A nanobody loop on the PqqD family protein: which side chains suit the site?

The most distinctive residue of this site is a phenylalanine in the middle of an exposed strand. It offers a flat, greasy surface, yet a neighbouring helix lines the same site with acidic side chains. A binder here has to satisfy both characters at once.

The target is a PqqD family protein from Sphingomonas. Its relatives are best known for holding the precursor peptide from which the cofactor PQQ is made. The structures and outcomes below are all computed by a prediction model, and no experiment has tested them.

Target sequence: MPDDNPDDVIVARGGSLMEAQTGHEMVGLQIESGVCFGFNRTAYRIWQLVEQPISLERLCRVLSDEFAVDPSVCLLDVHALIDELARDGLVILSCRS

Starting binder, a nanobody: QVQLQESGGGLVQPGGSLRLSCAASGSILSIDAIGWYRQAPGKQREQVATISSGGSTNYADSVKGRFTISRDNAKNTVYLQMNSLKPEDTAVYYCNAWFFRGGYWRQGSWGQGTQVTVSS

A model of the two together, with the target as the first chain:
């Protein structure tokens, strides 16, 4: 049975972006590929929080506290967004060893 | 992964018309918006027109009234109809996609483009 435990998942940046911040949002350029990304407030906050490796569980706790949302709903939404970021090469997911 | 390929460029006289095509390798419905862009020698690439999956369009001021962007979902193709062409429209034309990811958007990779030359 695959381990889905968020305590076991570490989220780290997969690379760097050239960033241009506007308020709570950000536009980033991935230099190697020339691909542009636009982040809304929540996605930008996630990007900031993963500047250093962080567990998915801790990431979700910080976000649910900051945005005053139910932790169980927050975990599902954050996990889905982290999966998309990983598919785009912006973050890397690993398991604690 | 959906890839886009530009075609339809060529040499045309001032006042002429061309229709550019942006063909997707898969379903265009997986793309949230498609834009046409152009880059003349020594200039920065500029946005010319965009069309969303819902059909909303936007145009640069320099082409309003002359260019029309459209999409054909059944053919997985976006078109740029260019009328009343001027020498300043000479450029390499690119199409590119935007993808919404539920909190951020991602722009697709750039292709080689299609050359449009407006010259007498």
């Amino acid at each position: 049975m695959p381990d889905d435990n968020p305590d076991d998942v570490i989220v780290a940046r997969g690379g760097s972006l050239m960033e241009a911040q506007t308020g709570h949002e950000m536009v980033g350029l991935q230099i190697e590929s020339g691909v542009c990304f636009g982040f809304n407030r929540t996605a930008y906050r996630i990007w900031q929080l993963v500047e250093q490796p962080i567990s998915l569980e801790r990431l979700c706790r910080v976000l649910s506290d900051e945005f005053a949302v139910d932790p169980s709903v927050c975990l599902l939404d954050v996990h889905a967004l982290i999966d998309e970021l990983a598919r785009d090469g912006l973050v890397i997911l690993s398991c604690r060893s | 992964q959906v890839q886009l390929q530009e075609s339809g460029g060529g040499l045309v006289q001032p006042g002429g018309s061309l229709r550019l095509s942006c063909a997707a390798s898969g379903s265009i419905l997986s793309i949230d918006a498609i834009g046409w862009y152009r880059q003349a020698p020594g200039k920065q690439r500029e946005q010319v027109a965009t069309i969303s999956s819902g059909g909303s369009t936007n145009y640069a001021d320099s082409v309003k009234g002359r260019f029309t962007i459209s999409r054909d979902n059944a053919k997985n193709t976006v078109y740029l109809q260019m009328n009343s062409l001027k020498p300043e429209d000479t450029a390499v034309y690119y199409c590119n996609a935007w993808f919404f990811r539920g909190g951020y958007w991602r722009q697709g990779s750039w292709g080689q483009g299609t050359q449009v030359t407006v010259s007498s």

Residues are numbered straight along each chain as shown, not by an antibody scheme. The phenylalanine is the target's F37, in a strand with V35, C36, G38 and F39. The helix brings L81, E84, L85 and D88, and N40 sits in a loop at the strand's end. The starting nanobody reaches all of this with its third variable loop, CDR3, and every position changed below lies in that loop. Each trial makes one substitution in the current lead, which at first is the starting design.

Trial 1. What's the likely effect of R101->D? In the current lead, the binder's R101 lies against the target's E84 and forms salt bridges with both E84 and D88. The substitution replaces a long positive side chain with a short negative one.

Result: Likely a large loss in binding. The model finds no placement of D101 it can trust, so there are no new contacts to read. A probable reason is charge: an acid here would face two target acids. The current lead stays as it was.

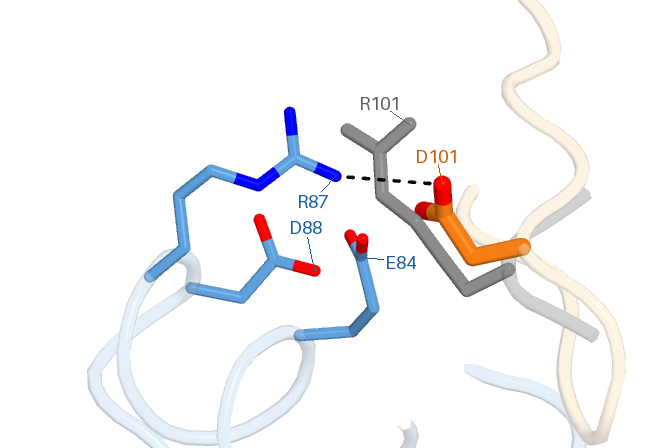
Close-up of R101->D with the target's E84, R87 and D88; the old side chain is gray, the new one orange and the target's residues blue. Dashes in these pictures mark polar contacts in a single prediction; a bond that most other predictions lack is treated as absent in the text.

Trial 2. Is binding to the target diminished in the R106->S variant? The binder's R106 rests against V35, F37 and D88 of the target and makes a salt bridge with D88. Serine is small and uncharged.

Result: No, predicted binding is essentially undiminished, though not improved either. S106 keeps only its contact with F37. Elsewhere, G103 loses one of its two backbone hydrogen bonds to N40, and Q107 no longer sits against C36. Since the salt bridge disappears at little predicted cost, it probably contributes less than its charge would suggest. The variant is not carried forward.

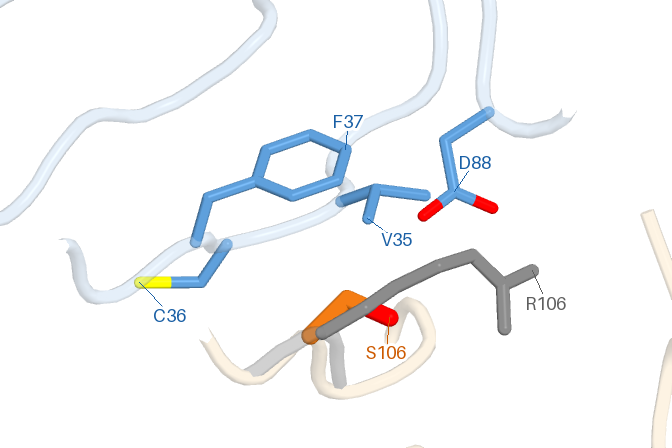
Close-up of R106->S with the target's V35, C36, F37 and D88.

Trial 3. Does W105->L render the binder less effective at binding the target? The binder's W105 covers C36, F37 and G38, and its backbone pairs with that of G38 through a hydrogen bond. Leucine is also hydrophobic, but smaller and not aromatic.

Result: Yes, it is predicted to be far less effective. No reliable position for L105 emerges. The likely inference is that greasiness alone is not enough, and that the size or the aromatic face of tryptophan matters against this strand. The current lead is kept.

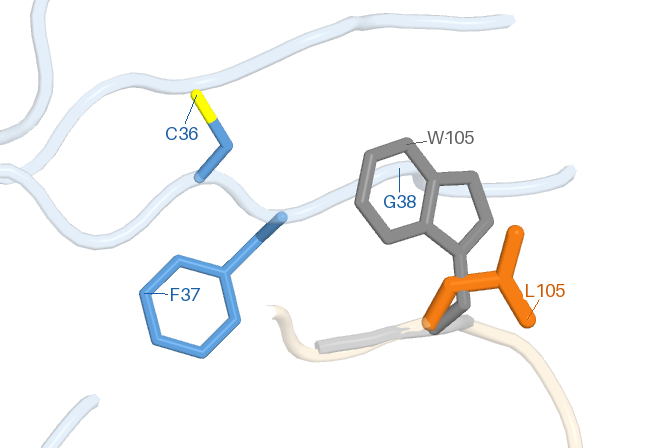
Close-up of W105->L with the target's C36, F37 and G38.

Trial 4. What's the likely effect of Y104->L? The binder's Y104 is the busiest residue of the loop. It touches F37, F39, L81, E84, L85 and D88, and its side chain hydrogen-bonds to the backbone of E84 and L85 and to D88. Leucine can offer hydrophobic contact but no hydrogen bond.

Result: Likely a loss in binding, a plain one. The pose of L104 is too uncertain to interpret. The missing hydrogen bonds are a reasonable explanation, since leucine's side chain cannot make any. The current lead does not change.

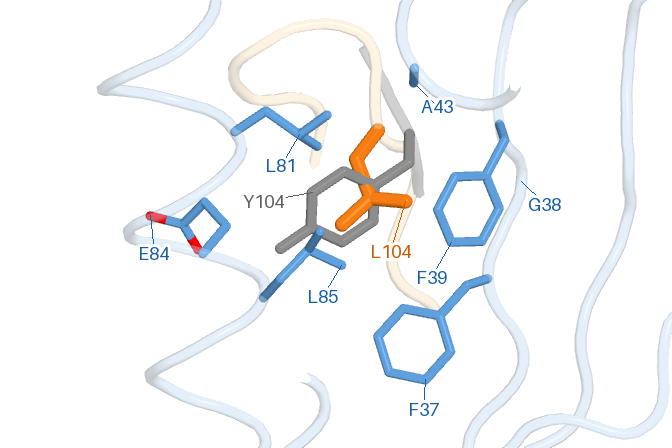
Close-up of Y104->L with the target's F37, G38, F39, A43, L81, E84 and L85.

Trial 5. Is binding to the target diminished in the Y104->E variant? The same tyrosine is replaced, with the same contacts to the two phenylalanines, the two leucines and the two acids. Glutamate is polar and negatively charged.

Result: Yes, predicted binding is greatly diminished. The model cannot place E104 with confidence. An acid suits neither half of this pocket: it is a poor partner for F37 and F39, and it probably repels E84 and D88. The variant is dropped.

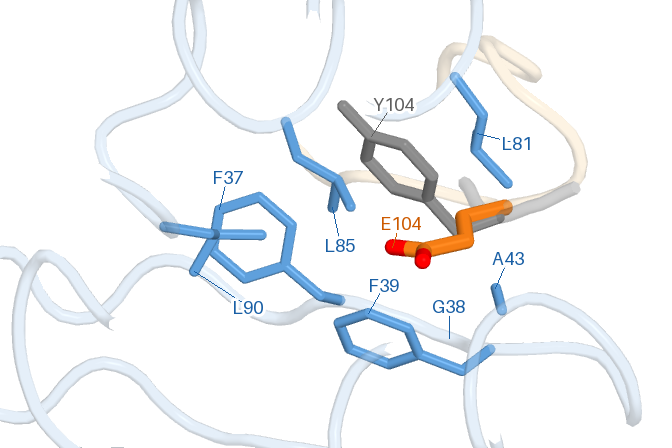
Close-up of Y104->E, laid onto the earlier design's pose, with the target's F37, G38, F39, A43, L81, L85 and L90.

Trial 6. Does Y104->M render the binder less effective at binding the target? Again the tyrosine gives up its place between the strand's phenylalanines and the helix. Methionine is long, flexible and hydrophobic.

Result: Yes, far less effective by prediction. M104 has no dependable pose. Like leucine, methionine has no hydroxyl group to replace tyrosine's hydrogen bonds to the helix, which may be what costs it. The current lead stands.

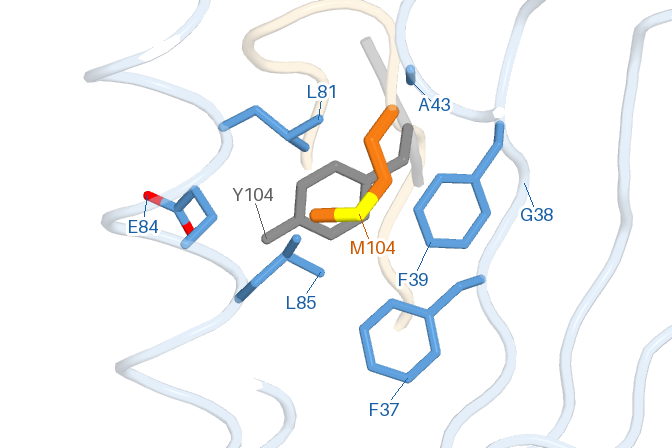
Close-up of Y104->M with the target's F37, G38, F39, A43, L81, E84 and L85.

Trial 7. What's the likely effect of R101->N? The arginine touches E84 and bridges to E84 and D88, as before. Asparagine is polar but shorter, and carries no charge.

Result: Likely a loss in binding, plain rather than large. N101 is not placed confidently. Asparagine cannot form a salt bridge with the target's acids, which probably explains the loss, and it avoids the outright repulsion expected of an acid. The arginine stays in the current lead.

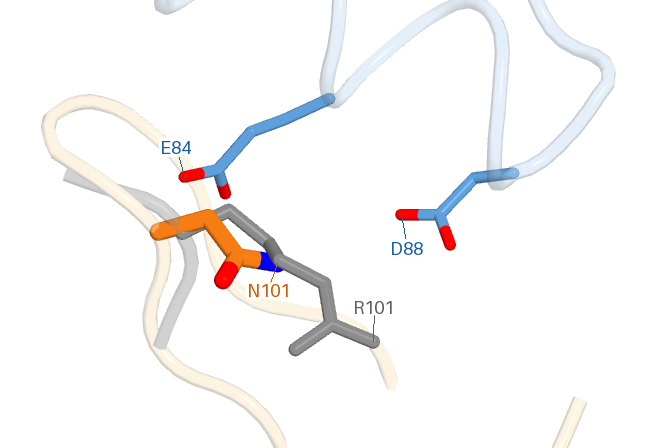
Close-up of R101->N with the target's E84 and D88.

Trial 8. Is binding to the target diminished in the Y104->R variant? The tyrosine's neighbours include two acids, E84 and D88, as well as the hydrophobic F37, F39, L81 and L85. Arginine brings a positive charge.

Result: Yes, it is predicted to be strongly diminished. R104 lacks a trustworthy position. Opposite charge nearby does not rescue the swap, perhaps because a charged group is a poor match for the hydrophobic part of the pocket. The current lead remains.

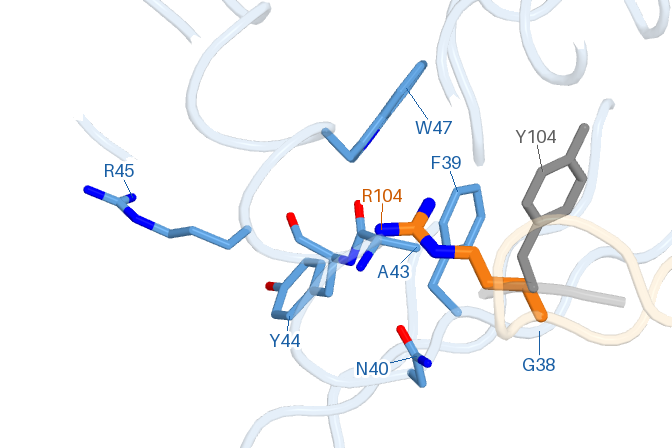
Close-up of Y104->R, laid onto the earlier design's pose, with the target's G38, F39, N40, A43, Y44, R45 and W47.

Trial 9. Does R101->H render the binder less effective at binding the target? R101 still contacts E84 and pairs with E84 and D88. Histidine is shorter, and is often uncharged at neutral pH.

Result: No; it is predicted to be about equally effective. H101 keeps contact with E84 and hydrogen-bonds to D88. W105 also reaches V27, and S109 gains a hydrogen bond to the backbone of S33, while G103 loses one backbone hydrogen bond to N40 and Q107 loses its contact with C36. The retained link to D88 may be why histidine is tolerated. With no clear gain, it is not adopted.

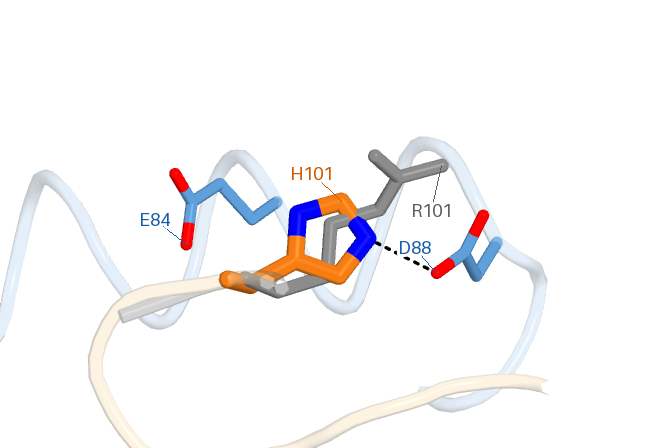
Close-up of R101->H with the target's E84 and D88.

Trial 10. What's the likely effect of G103->N? The binder's G103 has no side chain, so it meets the target's N40 only through its backbone, with two hydrogen bonds. Asparagine adds a small polar side chain.

Result: Likely a gain in binding, a plain one. N103 keeps the backbone-to-backbone hydrogen bond with N40, adds a side-chain hydrogen bond to it, and touches N40 and L81. W105 now reaches V27, and S109 hydrogen-bonds to the backbone of S33, while R101 keeps its salt bridge with D88 but loses the one with E84. A polar side chain facing a polar N40 is a likely source of the gain. This variant becomes the current lead, and N103 is carried forward.

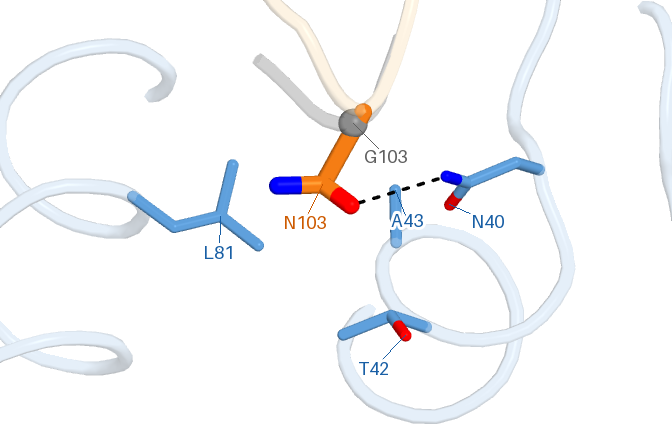
Close-up of G103->N with the target's N40, T42, A43 and L81.

Trial 11. Is binding to the target diminished in the R101->E variant? In the new lead, R101 lies against E84 and forms a salt bridge with D88. Glutamate reverses the charge while keeping a fairly long side chain.

Result: Yes, predicted binding is greatly diminished. E101 ends up close to the target's E84, negative beside negative. Repulsion between the two is the natural inference, and extra length does not spare it. The arginine stays.

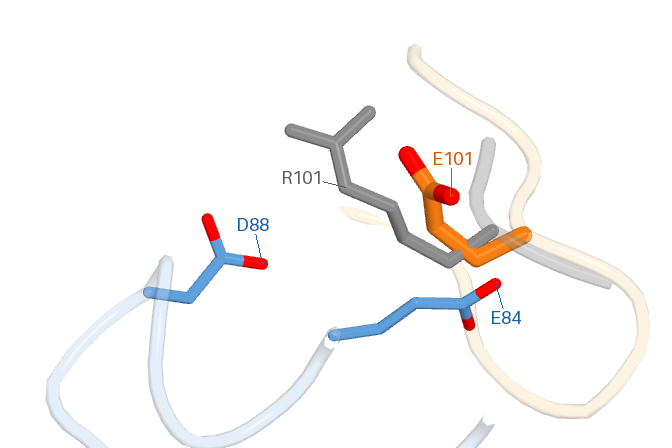
Close-up of R101->E with the target's E84 and D88.

Trial 12. Does R101->N render the binder less effective at binding the target? This substitution was tried earlier on the starting design, and now it is made beside N103. The arginine's contact with E84 and salt bridge with D88 are at stake.

Result: Yes, it is predicted to be less effective, again by a plain margin. N101 still touches E84, but the salt bridge is gone. N103 loses both hydrogen bonds to N40 and its contact with it, although the binder's W98 gains contact with C36. Loss of the charge pairing is a likely cause here too. The current lead is unchanged.

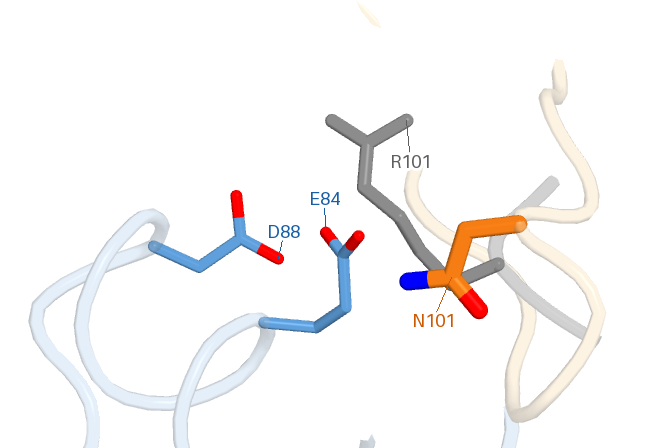
Close-up of R101->N, made beside N103, with the target's E84 and D88.

Trial 13. What's the likely effect of Y104->H? In the current lead, Y104 touches the same six target residues, and its side chain hydrogen-bonds to the backbone of E84 and to D88. Histidine keeps an aromatic ring and some hydrogen-bonding ability, but is smaller and more polar.

Result: Likely a large loss in binding. The model offers no firm pose for H104. A ring with polar atoms is apparently not sufficient, and tyrosine's greater size and hydrophobic surface may be what is missed. The tyrosine is retained.

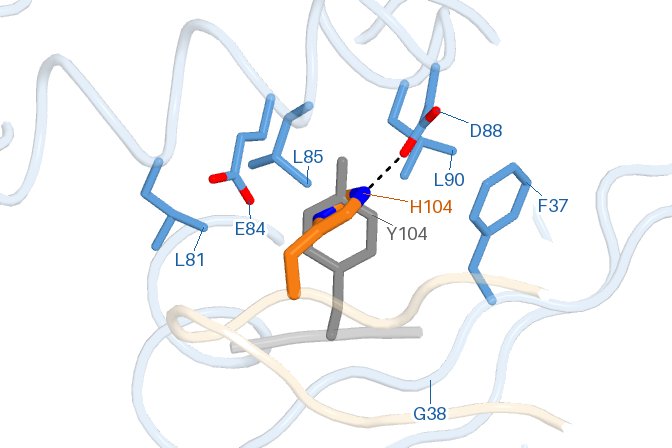
Close-up of Y104->H with the target's F37, G38, L81, E84, L85, D88 and L90.

Trial 14. Is binding to the target diminished in the Y104->L variant? This is another repeat, now in the presence of N103. Leucine would have to replace tyrosine's contacts with F37, F39, L81 and L85, and its hydrogen bonds to the helix.

Result: Yes, diminished by a large predicted margin, more severely than on the starting design. L104 cannot be located reliably. The inference is the same as before: hydrophobic contact without hydrogen bonds falls short. Nothing is carried forward.

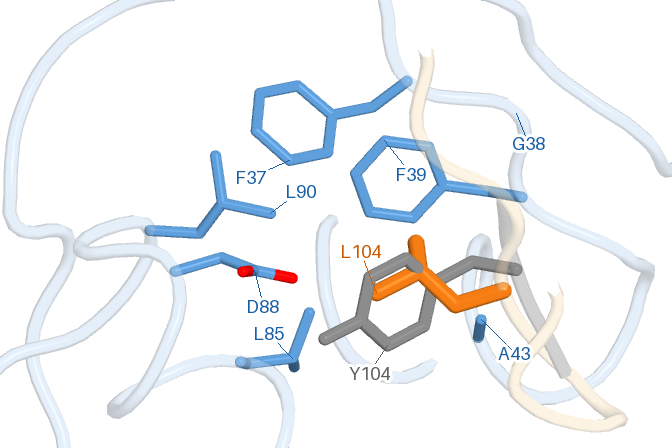
Close-up of Y104->L, made beside N103, with the target's F37, G38, F39, A43, L85, D88 and L90.

Trial 15. Does W105->N render the binder less effective at binding the target? W105 now covers V27 as well as C36, F37 and G38, and still shares a backbone hydrogen bond with G38. Asparagine is small and polar.

Result: Yes, far less effective by prediction. N105 has no pose worth reading. A small polar group is a poor replacement for a large aromatic one on a mostly hydrophobic surface, which probably accounts for the drop. The tryptophan stays in the current lead.

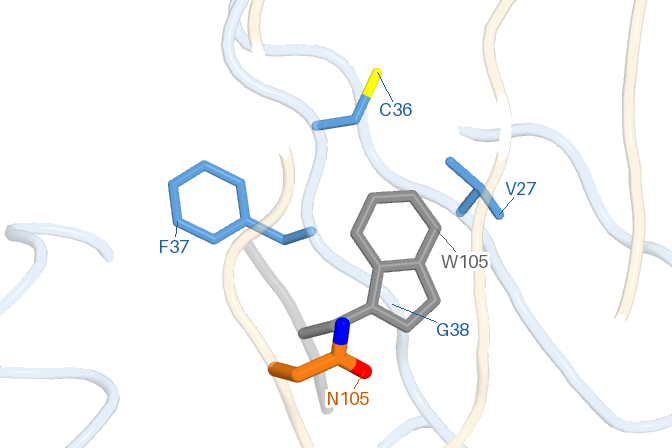
Close-up of W105->N with the target's V27, C36, F37 and G38.

Trial 16. What's the likely effect of R101->K? The arginine contacts E84 and bridges to D88. Lysine preserves the positive charge on a different end group.

Result: Likely no real change. K101 touches E84 and forms salt bridges with both E84 and D88. Keeping the charge probably keeps the binding, though the additional bridge brings no visible predicted benefit. The current lead keeps its arginine.

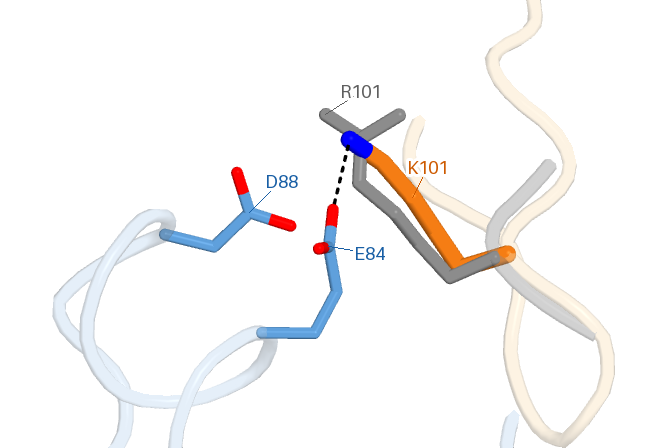
Close-up of R101->K with the target's E84 and D88.

Trial 17. Is binding to the target diminished in the R106->D variant? R106 lies along V35, F37 and D88, with a salt bridge to D88. Aspartate puts a negative charge in its place.

Result: Yes, greatly diminished by prediction. D106 receives no confident placement. Serine was tolerated here, so the problem is probably not the lost salt bridge but the new acid near D88. The current lead is kept.

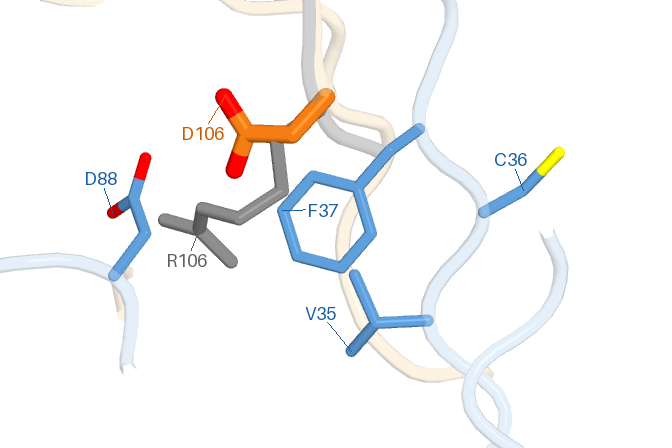
Close-up of R106->D with the target's V35, C36, F37 and D88.

Trial 18. Does G108->D render the binder less effective at binding the target? The binder's G108 sits at the edge of the interface, only grazing the target's G34 and V35. Aspartate adds a short acidic side chain.

Result: No, it is predicted to be far more effective. Yet D108 still only skims G34 and V35. S109 gains contact with G34, and R106 loses its contact with D88 while keeping the salt bridge. These small shifts do not explain so large a gain, and the reason remains open. The variant becomes the current lead, with D108 carried forward.

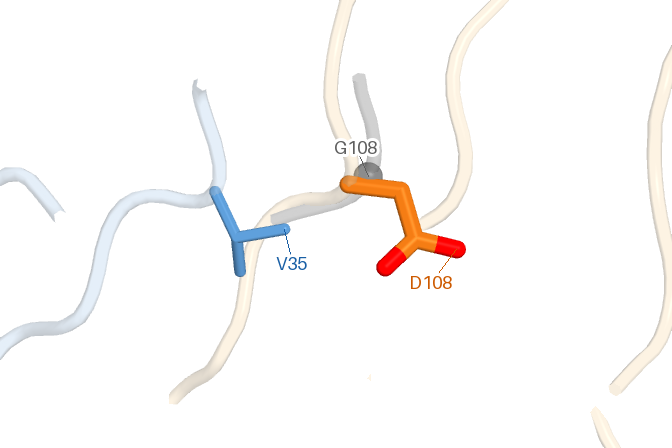
Close-up of G108->D with the target's V35.

The overall best design is therefore the starting nanobody with two substitutions, G103->N and G108->D, and it is predicted to bind far better than the start. Its sequence: QVQLQESGGGLVQPGGSLRLSCAASGSILSIDAIGWYRQAPGKQREQVATISSGGSTNYADSVKGRFTISRDNAKNTVYLQMNSLKPEDTAVYYCNAWFFRGNYWRQDSWGQGTQVTVSS

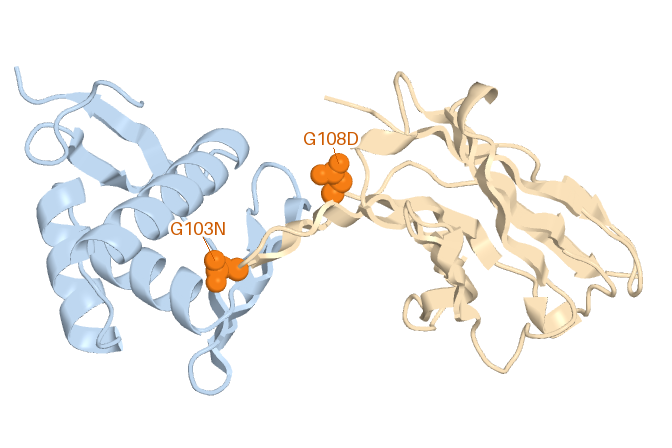
The whole final complex, with the target in pale blue, the binder in pale orange, and the side chains that differ from the start shown as orange spheres.

What does this target want from a binder? The predictions favor a loop that places a large aromatic residue on the strand and a tyrosine between strand and helix. At 105, tryptophan covers V27, C36, F37 and G38, and neither a smaller hydrophobic residue nor a small polar one replaces it. At 104, tyrosine combines hydrophobic contact with F37, F39, L81 and L85 and hydrogen bonds to the helix. Leucine, methionine, histidine, arginine and glutamate all fall short there, so it seems to need both qualities in one side chain.

At 101, facing E84 and D88, the predictions favor a positive charge. Arginine and lysine do about equally well, and histidine is tolerated. Asparagine costs something, and acids cost a great deal. Position 106 is more forgiving, since serine matches arginine, but aspartate does not belong beside D88.

At 103, a small polar side chain that can hydrogen-bond to N40 is favored over glycine. At 108, aspartate is strongly favored over glycine, but with only one replacement tried and no clear contact behind the gain, that lesson should be held loosely. It also shows that an acid is not unwelcome everywhere in the loop: the positions to keep free of negative charge are 101, 104 and 106, which face the acidic helix. Position 107, which meets C36 through its backbone, was never varied, so its side-chain preference is unknown.